# Tuning a minibinder against shikimate kinase

Shikimate kinase phosphorylates shikimate on the pathway that leads to the aromatic amino acids. The target here was a version from Bacillota, and its sequence may represent just one domain of the protein.

Target sequence: MLIALIGDSCTGKSSIAEQLRSSMAATVFSGKDYLRLAKDETTAAALFKEQLAAAVAGGAIVYVISEPEQLDLLPKGALRVLVTASLETIQRRFTERMHGTLPAPVADMLKRKHGRFEAGEYALRIDTDQMSAAEACSRILSISLQDKAE

The binding site had a largely hydrophobic side, formed by the target's helical residues Phe94, Met98, Pro105, Val106, Met109 and Leu110 and the loop carrying His99 and Pro103. Its more polar side included the stretch from Ser9 to Ser14, along with Asp33, Arg36 and Glu67.

The binder was a 70-residue miniprotein with three helices.

Starting sequence: SSKESKKEAKKILKQFLKPLKKLEEKAKKDGNDEESEKLEKLIKAVERYLKDYRKGSPEDVFSIILEFFD

Folding the sequences together gives this model.
């Protein structure tokens, strides 16, 4: 099984990924973590694509995606999950982790990036303003079982 | 000017060092080697920018910080 958690920074994707790691014994990759697979970036990307394709057939991988170019690494059959939060929540979560500081350039980057993934096709859309990581994990697992029963 | 904009970015990035180092210390205490290694690299990237801020790109460093908050 391959699960892609797709969304902006500070939406809570990593918390959901950690719940899935525990529930499925999944291997978690985030962003460019796949570069550790080889010294050469092209080779690392090719090896990663092979691992993702194998996970569709029977493995357990969660891939956390925050940049649109990373979508190009996904094979057919990935369970695509959109993870969203309001811009206000995203900026508040950043501020809280950085001890009350949200500099204007960072706020502007969060605003410019906000909503870049919304137009895509997803099996599930999760709003972390409303749903905990544990609830999100349960819904993702439930959809995965339904797909298997087909 | 470009020089004044880079001085302002330097001040902002300097403010992030303490929170990032606290996060790294917590990751080490919790035995989270993967997170602590990512934070060490991020802190080094901030420190490299601060050492010669006139030649660096502060937007690149801000983007690296945001990527950590996946």
């Amino acid at each position: 099984m391959l699960i892609a958690l797709i969304g902006d920074s500070c939406t809570g994707k990593s918390s959901i990924a950690e719940q899935l790691r525990s529930s499925m014994a999944a291997t978690v990759f985030s962003g460019k973590d796949y570069l550790r697979l080889a010294k050469d970036e092209t080779t690392a990307a090719a090896l990663f694509k092979e691992q993702l394709a194998a996970a569709v057939a029977g493995g357990a991988i969660v891939y956390v995606i925050s940049e649109p170019e990373q979508l190009d690494l996904l094979p057919k059959g990935a369970l695509r999950v959109l993870v969203t939060a309001s811009l206000e929540t995203i900026q508040r979560r950043f501020t809280e982790r950085m001890h009350g500081t949200l500099p204007a350039p960072v706020a502007d980057m969060l605003k410019r990036k906000h909503g870049r993934f919304e137009a895509g096709e997803y099996a599930l859309r999760i709003d972390t303003d409303q749903m905990s990581a544990a609830e999100a994990c349960s819904r993702i697992l439930s959809i995965s079982l339904q797909d298997k029963a087909e | 000017s470009s020089k004044e904009s880079k001085k302002e970015a330097k001040k902002i990035l300097k403010q992030f060092l303490k929170p990032l180092k606290k996060l790294e210390e917590k990751a080490k205490k919790d035995g989270n080697d993967e997170e602590s290694e990512k934070l060490e690299k991020l802190i080094k990237a901030v420190e490299r920018y601060l050492k010669d801020y006139r030649k660096g790109s502060p937007e690149d460093v801000f983007s690296i910080i945001l990527e950590f908050f996946d």

Binder helices 1 and 3 lay against the hydrophobic surface, helix 2 offered salt bridges, and the final residue, Asp70, sat by the target's Lys13 and Ser14. However plausible they look, all structures and binding effects here were computed, not measured.

## Step 1: L66I

The substitution L66I, in binder helix 3, was predicted to strengthen binding greatly. Leu66 had rested against the target's Phe94, Met109 and Leu110. Ile66 exchanged Phe94 for Val106 and kept the backbone hydrogen bond to Ser9, while the binder's Asp70 moved its backbone bonds from Ser14 to Cys10 and Lys13.

Isoleucine is the same size as leucine but branches closer to the backbone, so the gain probably came from shape. This design became the current lead.

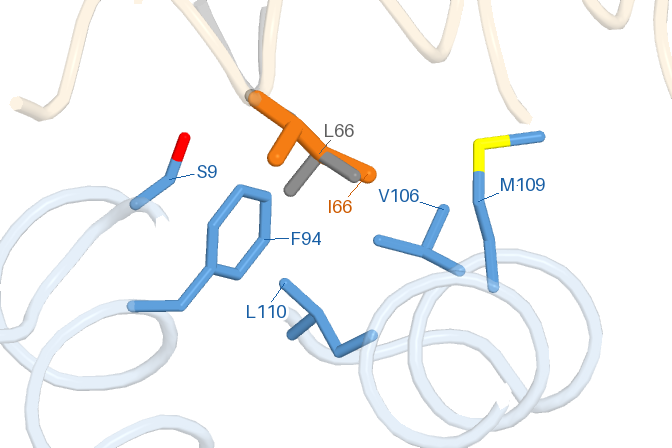
L66I with target Ser9, Phe94, Val106, Met109 and Leu110, showing the old side chain in gray, the new one in orange and the target residues in blue. Here and below, any dashes link polar atoms that lie close in one sampled model; only those that persist from model to model count as bonds in the text.

## Step 2: F16M and P19V

With F16M and P19V in helix 1, the design ranked higher. Met16 retained the phenylalanine's contacts with target Phe94, Met98, Pro103 and Val106, giving up Thr101. Val19 touched Met98 and His99, as proline had. Elsewhere on the binder, Leu23 reached target His99 and Ile65 left Phe94.

Flexible methionine may have settled more easily into the surface, and removing proline may have steadied the helix, but their effects could not be separated. Both were carried forward.

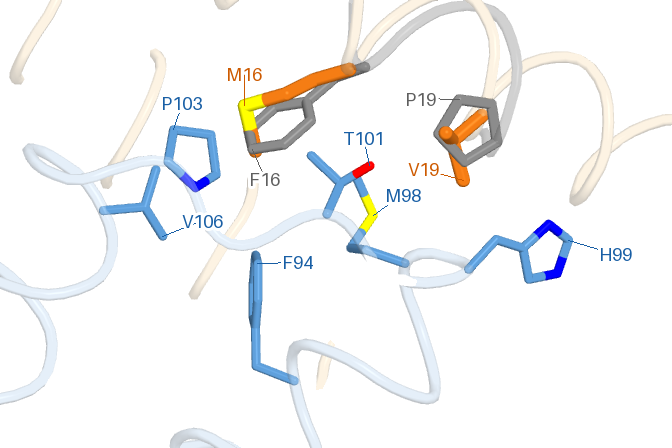
F16M and P19V beside target Phe94, Met98, His99, Thr101, Pro103 and Val106.

## Step 3: F69L

F69L, at the end of helix 3, was inferior by the score. Leucine still met the target's Phe94, Arg97 and Met98, but the hydrogen bond between its backbone and that of target Cys10 disappeared. The binder's Asp70 also rearranged, gaining a salt bridge to Lys13. The larger, flat ring may have held the helix end in place, and the current lead kept Phe69.

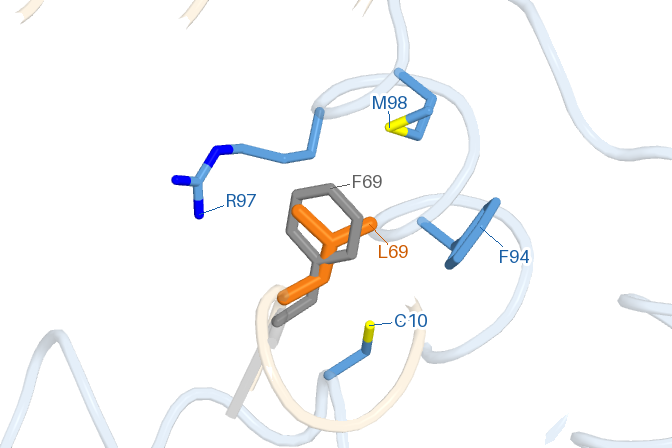
F69L among target Cys10, Phe94, Arg97 and Met98.

## Step 4: K22Q and E34D

Pairing K22Q in helix 1 with E34D in helix 2 left the ranking about the same. Gln22 hydrogen-bonded to target His99, which lysine had only grazed. Asp34 formed a salt bridge with target Arg36, whereas Glu34 had sat near the similarly negative Asp33. Such polar contacts compete with water, which could explain the lack of benefit. Neither substitution was kept.

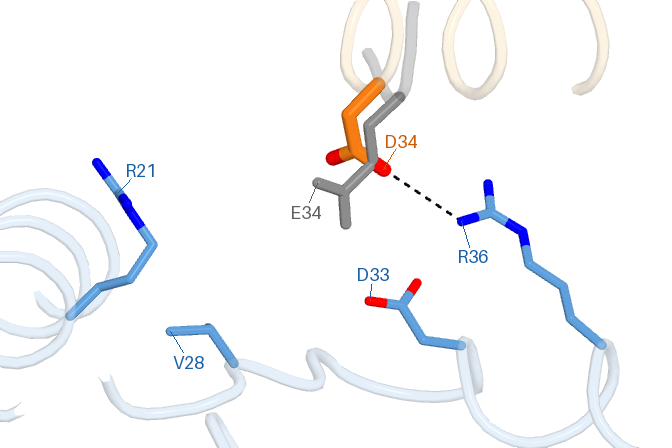
E34D with target Arg21, Val28, Asp33 and Arg36.

## Step 5: K38Q and F62L

The predicted effect of K38Q with F62L was strongly negative. In helix 2, neutral Gln38 could not replace the lysine's salt bridge to target Asp33. In helix 3, Phe62 had spanned the target's Pro105, Val106 and Met109, while Leu62 reached only Met109. Either loss could have mattered, and the pair was discarded.

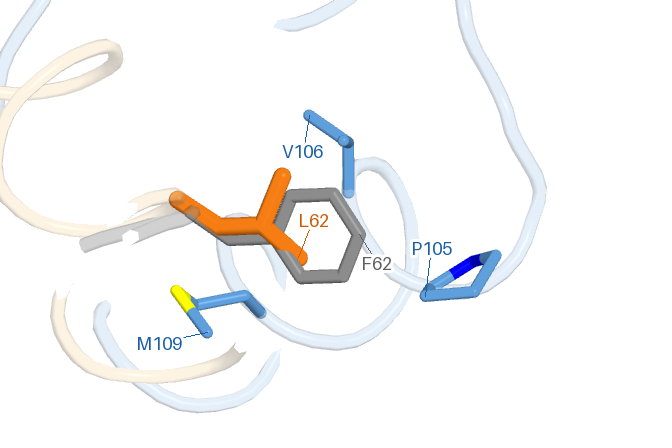
F62L facing target Pro105, Val106 and Met109.

## Step 6: F62L

On its own, F62L was predicted to weaken binding. Leucine again lost the target's Pro105 and Val106, suggesting that this patch needed the breadth of an aromatic ring. The penalty was smaller than in step 5, so removing the binder's Lys38 had probably added to the damage there. The current lead stood.

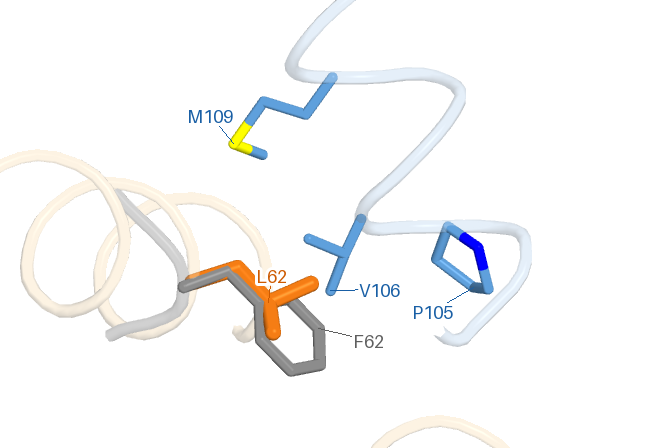
The single substitution F62L with target Pro105, Val106 and Met109.

## Step 7: E67Y and D70P

E67Y and D70P, near the binder's C-terminus, made no appreciable difference to the score. The binder's Glu67 had been close to the target's own Glu67, a pairing of like charges. Tyr67 removed that pairing, lay against target Ser66, Glu67 and Lys113, and hydrogen-bonded to Lys113. Pro70 touched Ser14 in place of the aspartate's contacts with Lys13 and Val64. The changes might have cancelled or might each have been neutral, and neither was adopted.

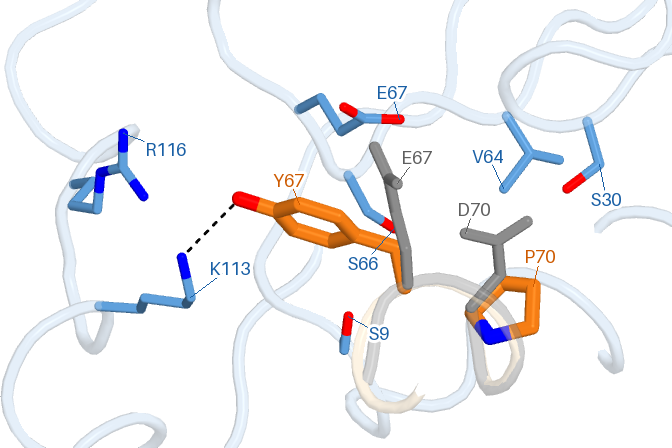
E67Y and D70P near target Ser9, Val64, Ser66, Glu67 and Lys113.

## Step 8: D70P

D70P alone ranked about level with the current lead. This time proline made a backbone hydrogen bond to target Cys10 and nestled against Lys13, Ser14 and Val64. The acidic side chain thus seemed dispensable, and E67Y had probably been close to neutral too. Asp70 stayed.

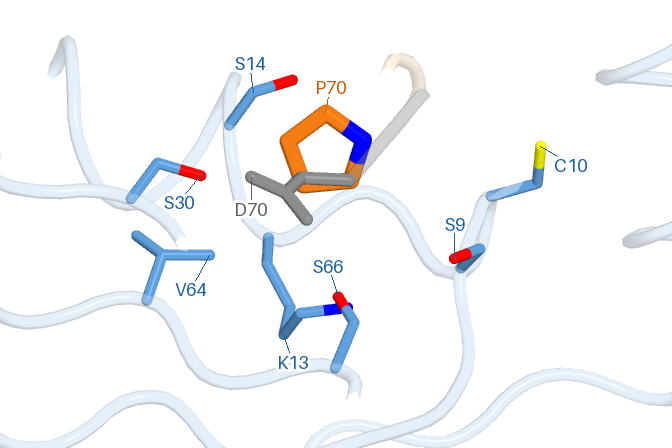
D70P with target residues including Cys10, Lys13, Ser14 and Val64.

## Step 9: M16F and D70R

Combining the reversal M16F with D70R gave a lower-ranking design. Phe16 touched the same target residues as methionine. Arg70 left Lys13 and Val64 to hydrogen-bond with target Ser30, and the binder's Phe69 lost its backbone bond to Cys10.

A long, positive side chain may have been unwelcome beside the target's Lys13, though the reversal could also have undone part of step 2. Both substitutions were dropped.

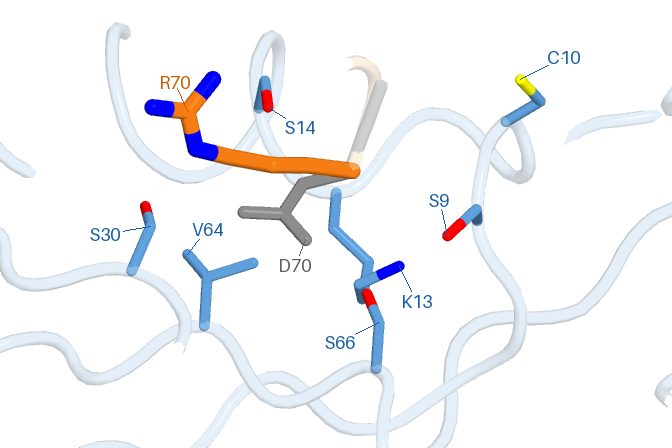
D70R with target residues including Cys10, Lys13, Ser30 and Val64.

## Step 10: E34D

The predicted effect of E34D by itself was neutral. The shorter side chain no longer sat near target Asp33, but it found no lasting partner, and the Arg36 salt bridge from step 4 did not recur. This helix 2 position appeared to contribute little, and Glu34 remained.

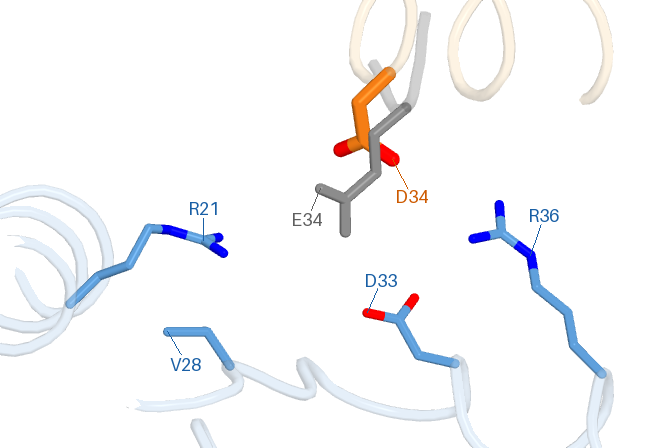
The single substitution E34D with target Arg21, Val28, Asp33 and Arg36.

## Step 11: F69Y and D70P

Together, F69Y and D70P were predicted to weaken binding sharply. Tyr69 kept the backbone bond to target Cys10 and added one to Arg97, but lost its packing against Phe94 and Met98. Pro70 touched only Val64.

Because D70P alone had been neutral, tyrosine was the likelier cause. Its hydroxyl is costly to bury without a partner and may have turned the ring away from the hydrophobic surface. The current lead was unchanged.

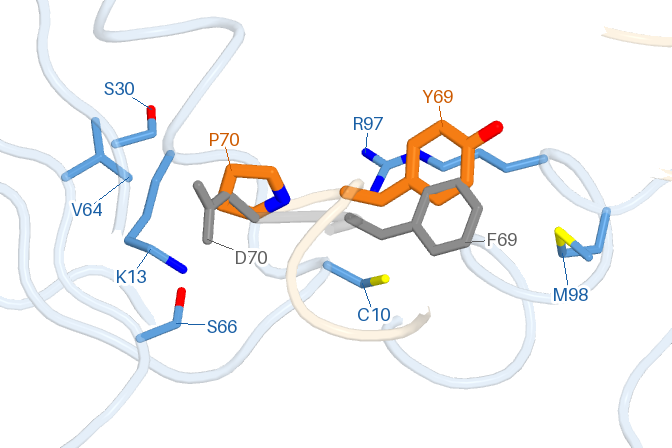
F69Y and D70P near target Cys10, Lys13, Val64, Arg97 and Met98.

## Step 12: F62Y

F62Y scored on a par with the current lead. Tyrosine covered the target's Pro105, Val106 and Met109 just as phenylalanine had, and added contacts elsewhere, such as binder Gln15 with target Thr101, brought no clear gain. Set beside F62L, this suggested that the ring mattered and that there was room here for a hydroxyl. Phe62 was retained.

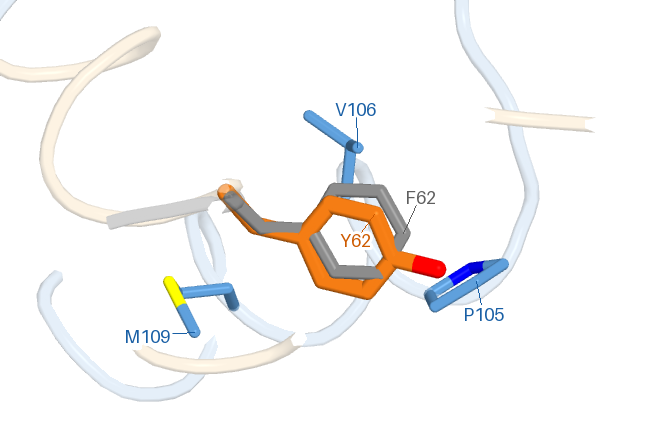
F62Y against target Pro105, Val106 and Met109.

## Step 13: I66V and E67W

The helix 3 pair I66V and E67W proved inferior by the score. Val66 touched target Phe94 and Met109 but lost Val106, Leu110 and the backbone bond to Ser9. Trp67 leaned on the target's Glu67 and hydrogen-bonded to it, while the salt bridge from binder Lys38 to Asp33 disappeared.

Valine branches like isoleucine but is a carbon smaller, so it may have underfilled the site. The bulky tryptophan could also have been responsible, and neither was kept.

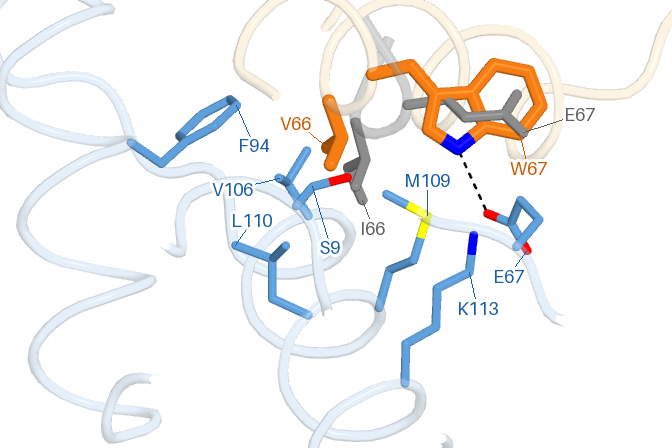
I66V and E67W with target Ser9, Glu67, Phe94, Val106, Met109 and Leu110.

## Step 14: E67Q

With E67Q, predicted binding was essentially unchanged. Glutamine preserved the contact with the target's Glu67 while removing the binder's negative charge at that spot. Any repulsion between the glutamates was therefore probably mild, and the substitution was not carried forward.

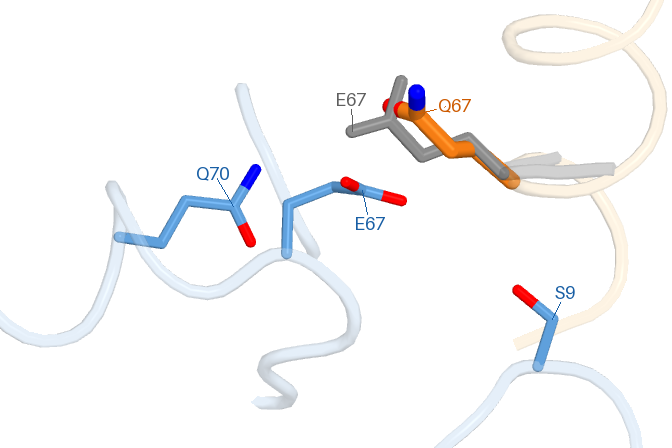
E67Q beside target Ser9, Glu67 and Gln70.

## Step 15: E59D

E59D, in helix 3, ranked neither clearly higher nor lower. Aspartate stayed against target Met109 and added a salt bridge to Arg112. The cost of stripping water from the charges may have offset their attraction. The current lead kept Glu59.

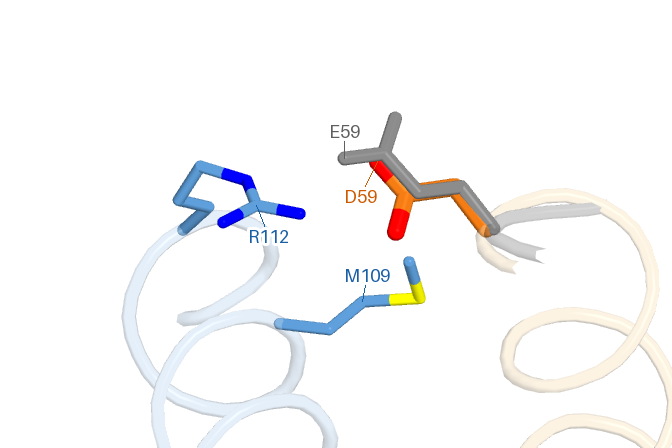
E59D next to target Met109 and Arg112.

## Step 16: E67N

The substitution E67N left the score about where it was. Asparagine hydrogen-bonded to the target's Ser9 and Glu67, and the binder's Ser63 also bonded to that glutamate. The richer network did not translate into a predicted gain, so the change was set aside.

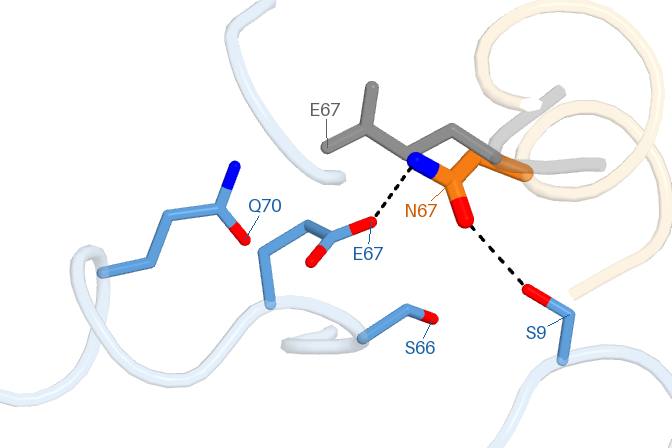
E67N among target Ser9, Ser66, Glu67 and Gln70.

## Step 17: M16I and V19L

M16I with V19L, both in helix 1, ranked far lower. Ile16 held on to target Met98 and Pro103 but lost Phe94 and Val106, while Leu19 had the same partners as valine. The disturbance spread along the binder: Leu20 left Met98, and Ile66 and Phe69 lost their backbone bonds to Ser9 and Cys10.

Isoleucine may have lacked the reach of methionine or phenylalanine, although the larger Leu19 could also have shifted the helix. The pair was rejected.

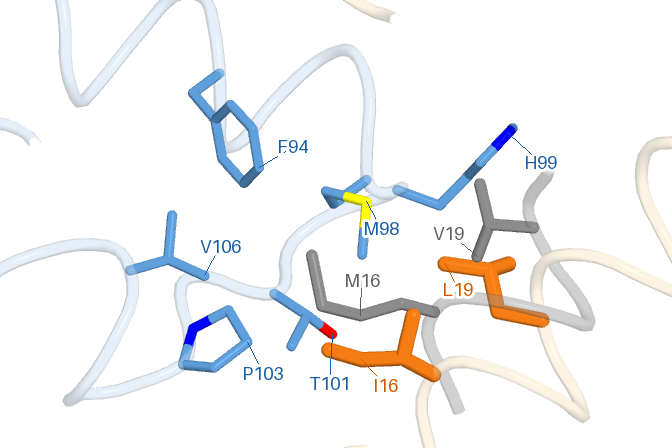
M16I and V19L beside target Phe94, Met98, His99, Thr101, Pro103 and Val106.

## The final design

The best design overall came from step 2. It carried L66I, F16M and P19V, ranked far above the start, and had a confidently predicted interface.

Final sequence: SSKESKKEAKKILKQMLKVLKKLEEKAKKDGNDEESEKLEKLIKAVERYLKDYRKGSPEDVFSIIIEFFD

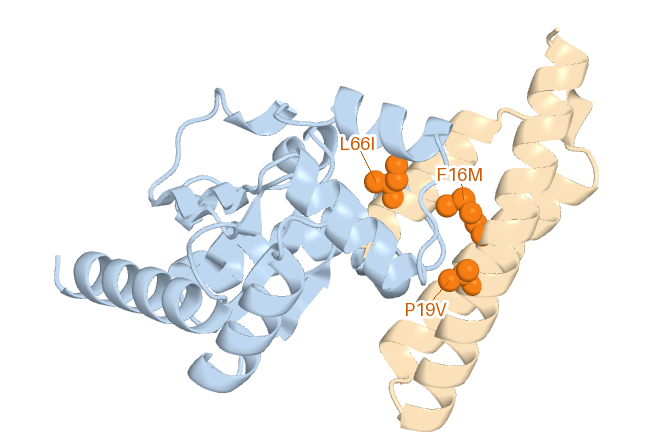
The whole final complex, with the target in pale blue, the binder in pale orange and the side chains that differ from the start as orange spheres.

## What this target wants from a binder

The predictions favored closely fitting hydrophobic side chains against the target's surface from Phe94 to Leu110, with backbone hydrogen bonds to Ser9 and Cys10. On binder helix 3, that meant isoleucine at 66, phenylalanine at 69 and an aromatic ring at 62. On helix 1, it meant Met16 paired with Val19, flanked by Ile12, Leu20 and Leu23. The binder's Lys38, opposite target Asp33, also seemed worth keeping.

The predictions disfavored leucine at 62, 66 or 69, and probably tyrosine at 69. Ile16 with Leu19, Val66 with Trp67, and Phe16 with Arg70 also ranked lower, though they were judged only as pairs. New hydrogen bonds or salt bridges from binder positions 22, 34, 59 and 67 brought no clear benefit, so predicted binding appeared to depend most on the shape of the nonpolar side chains.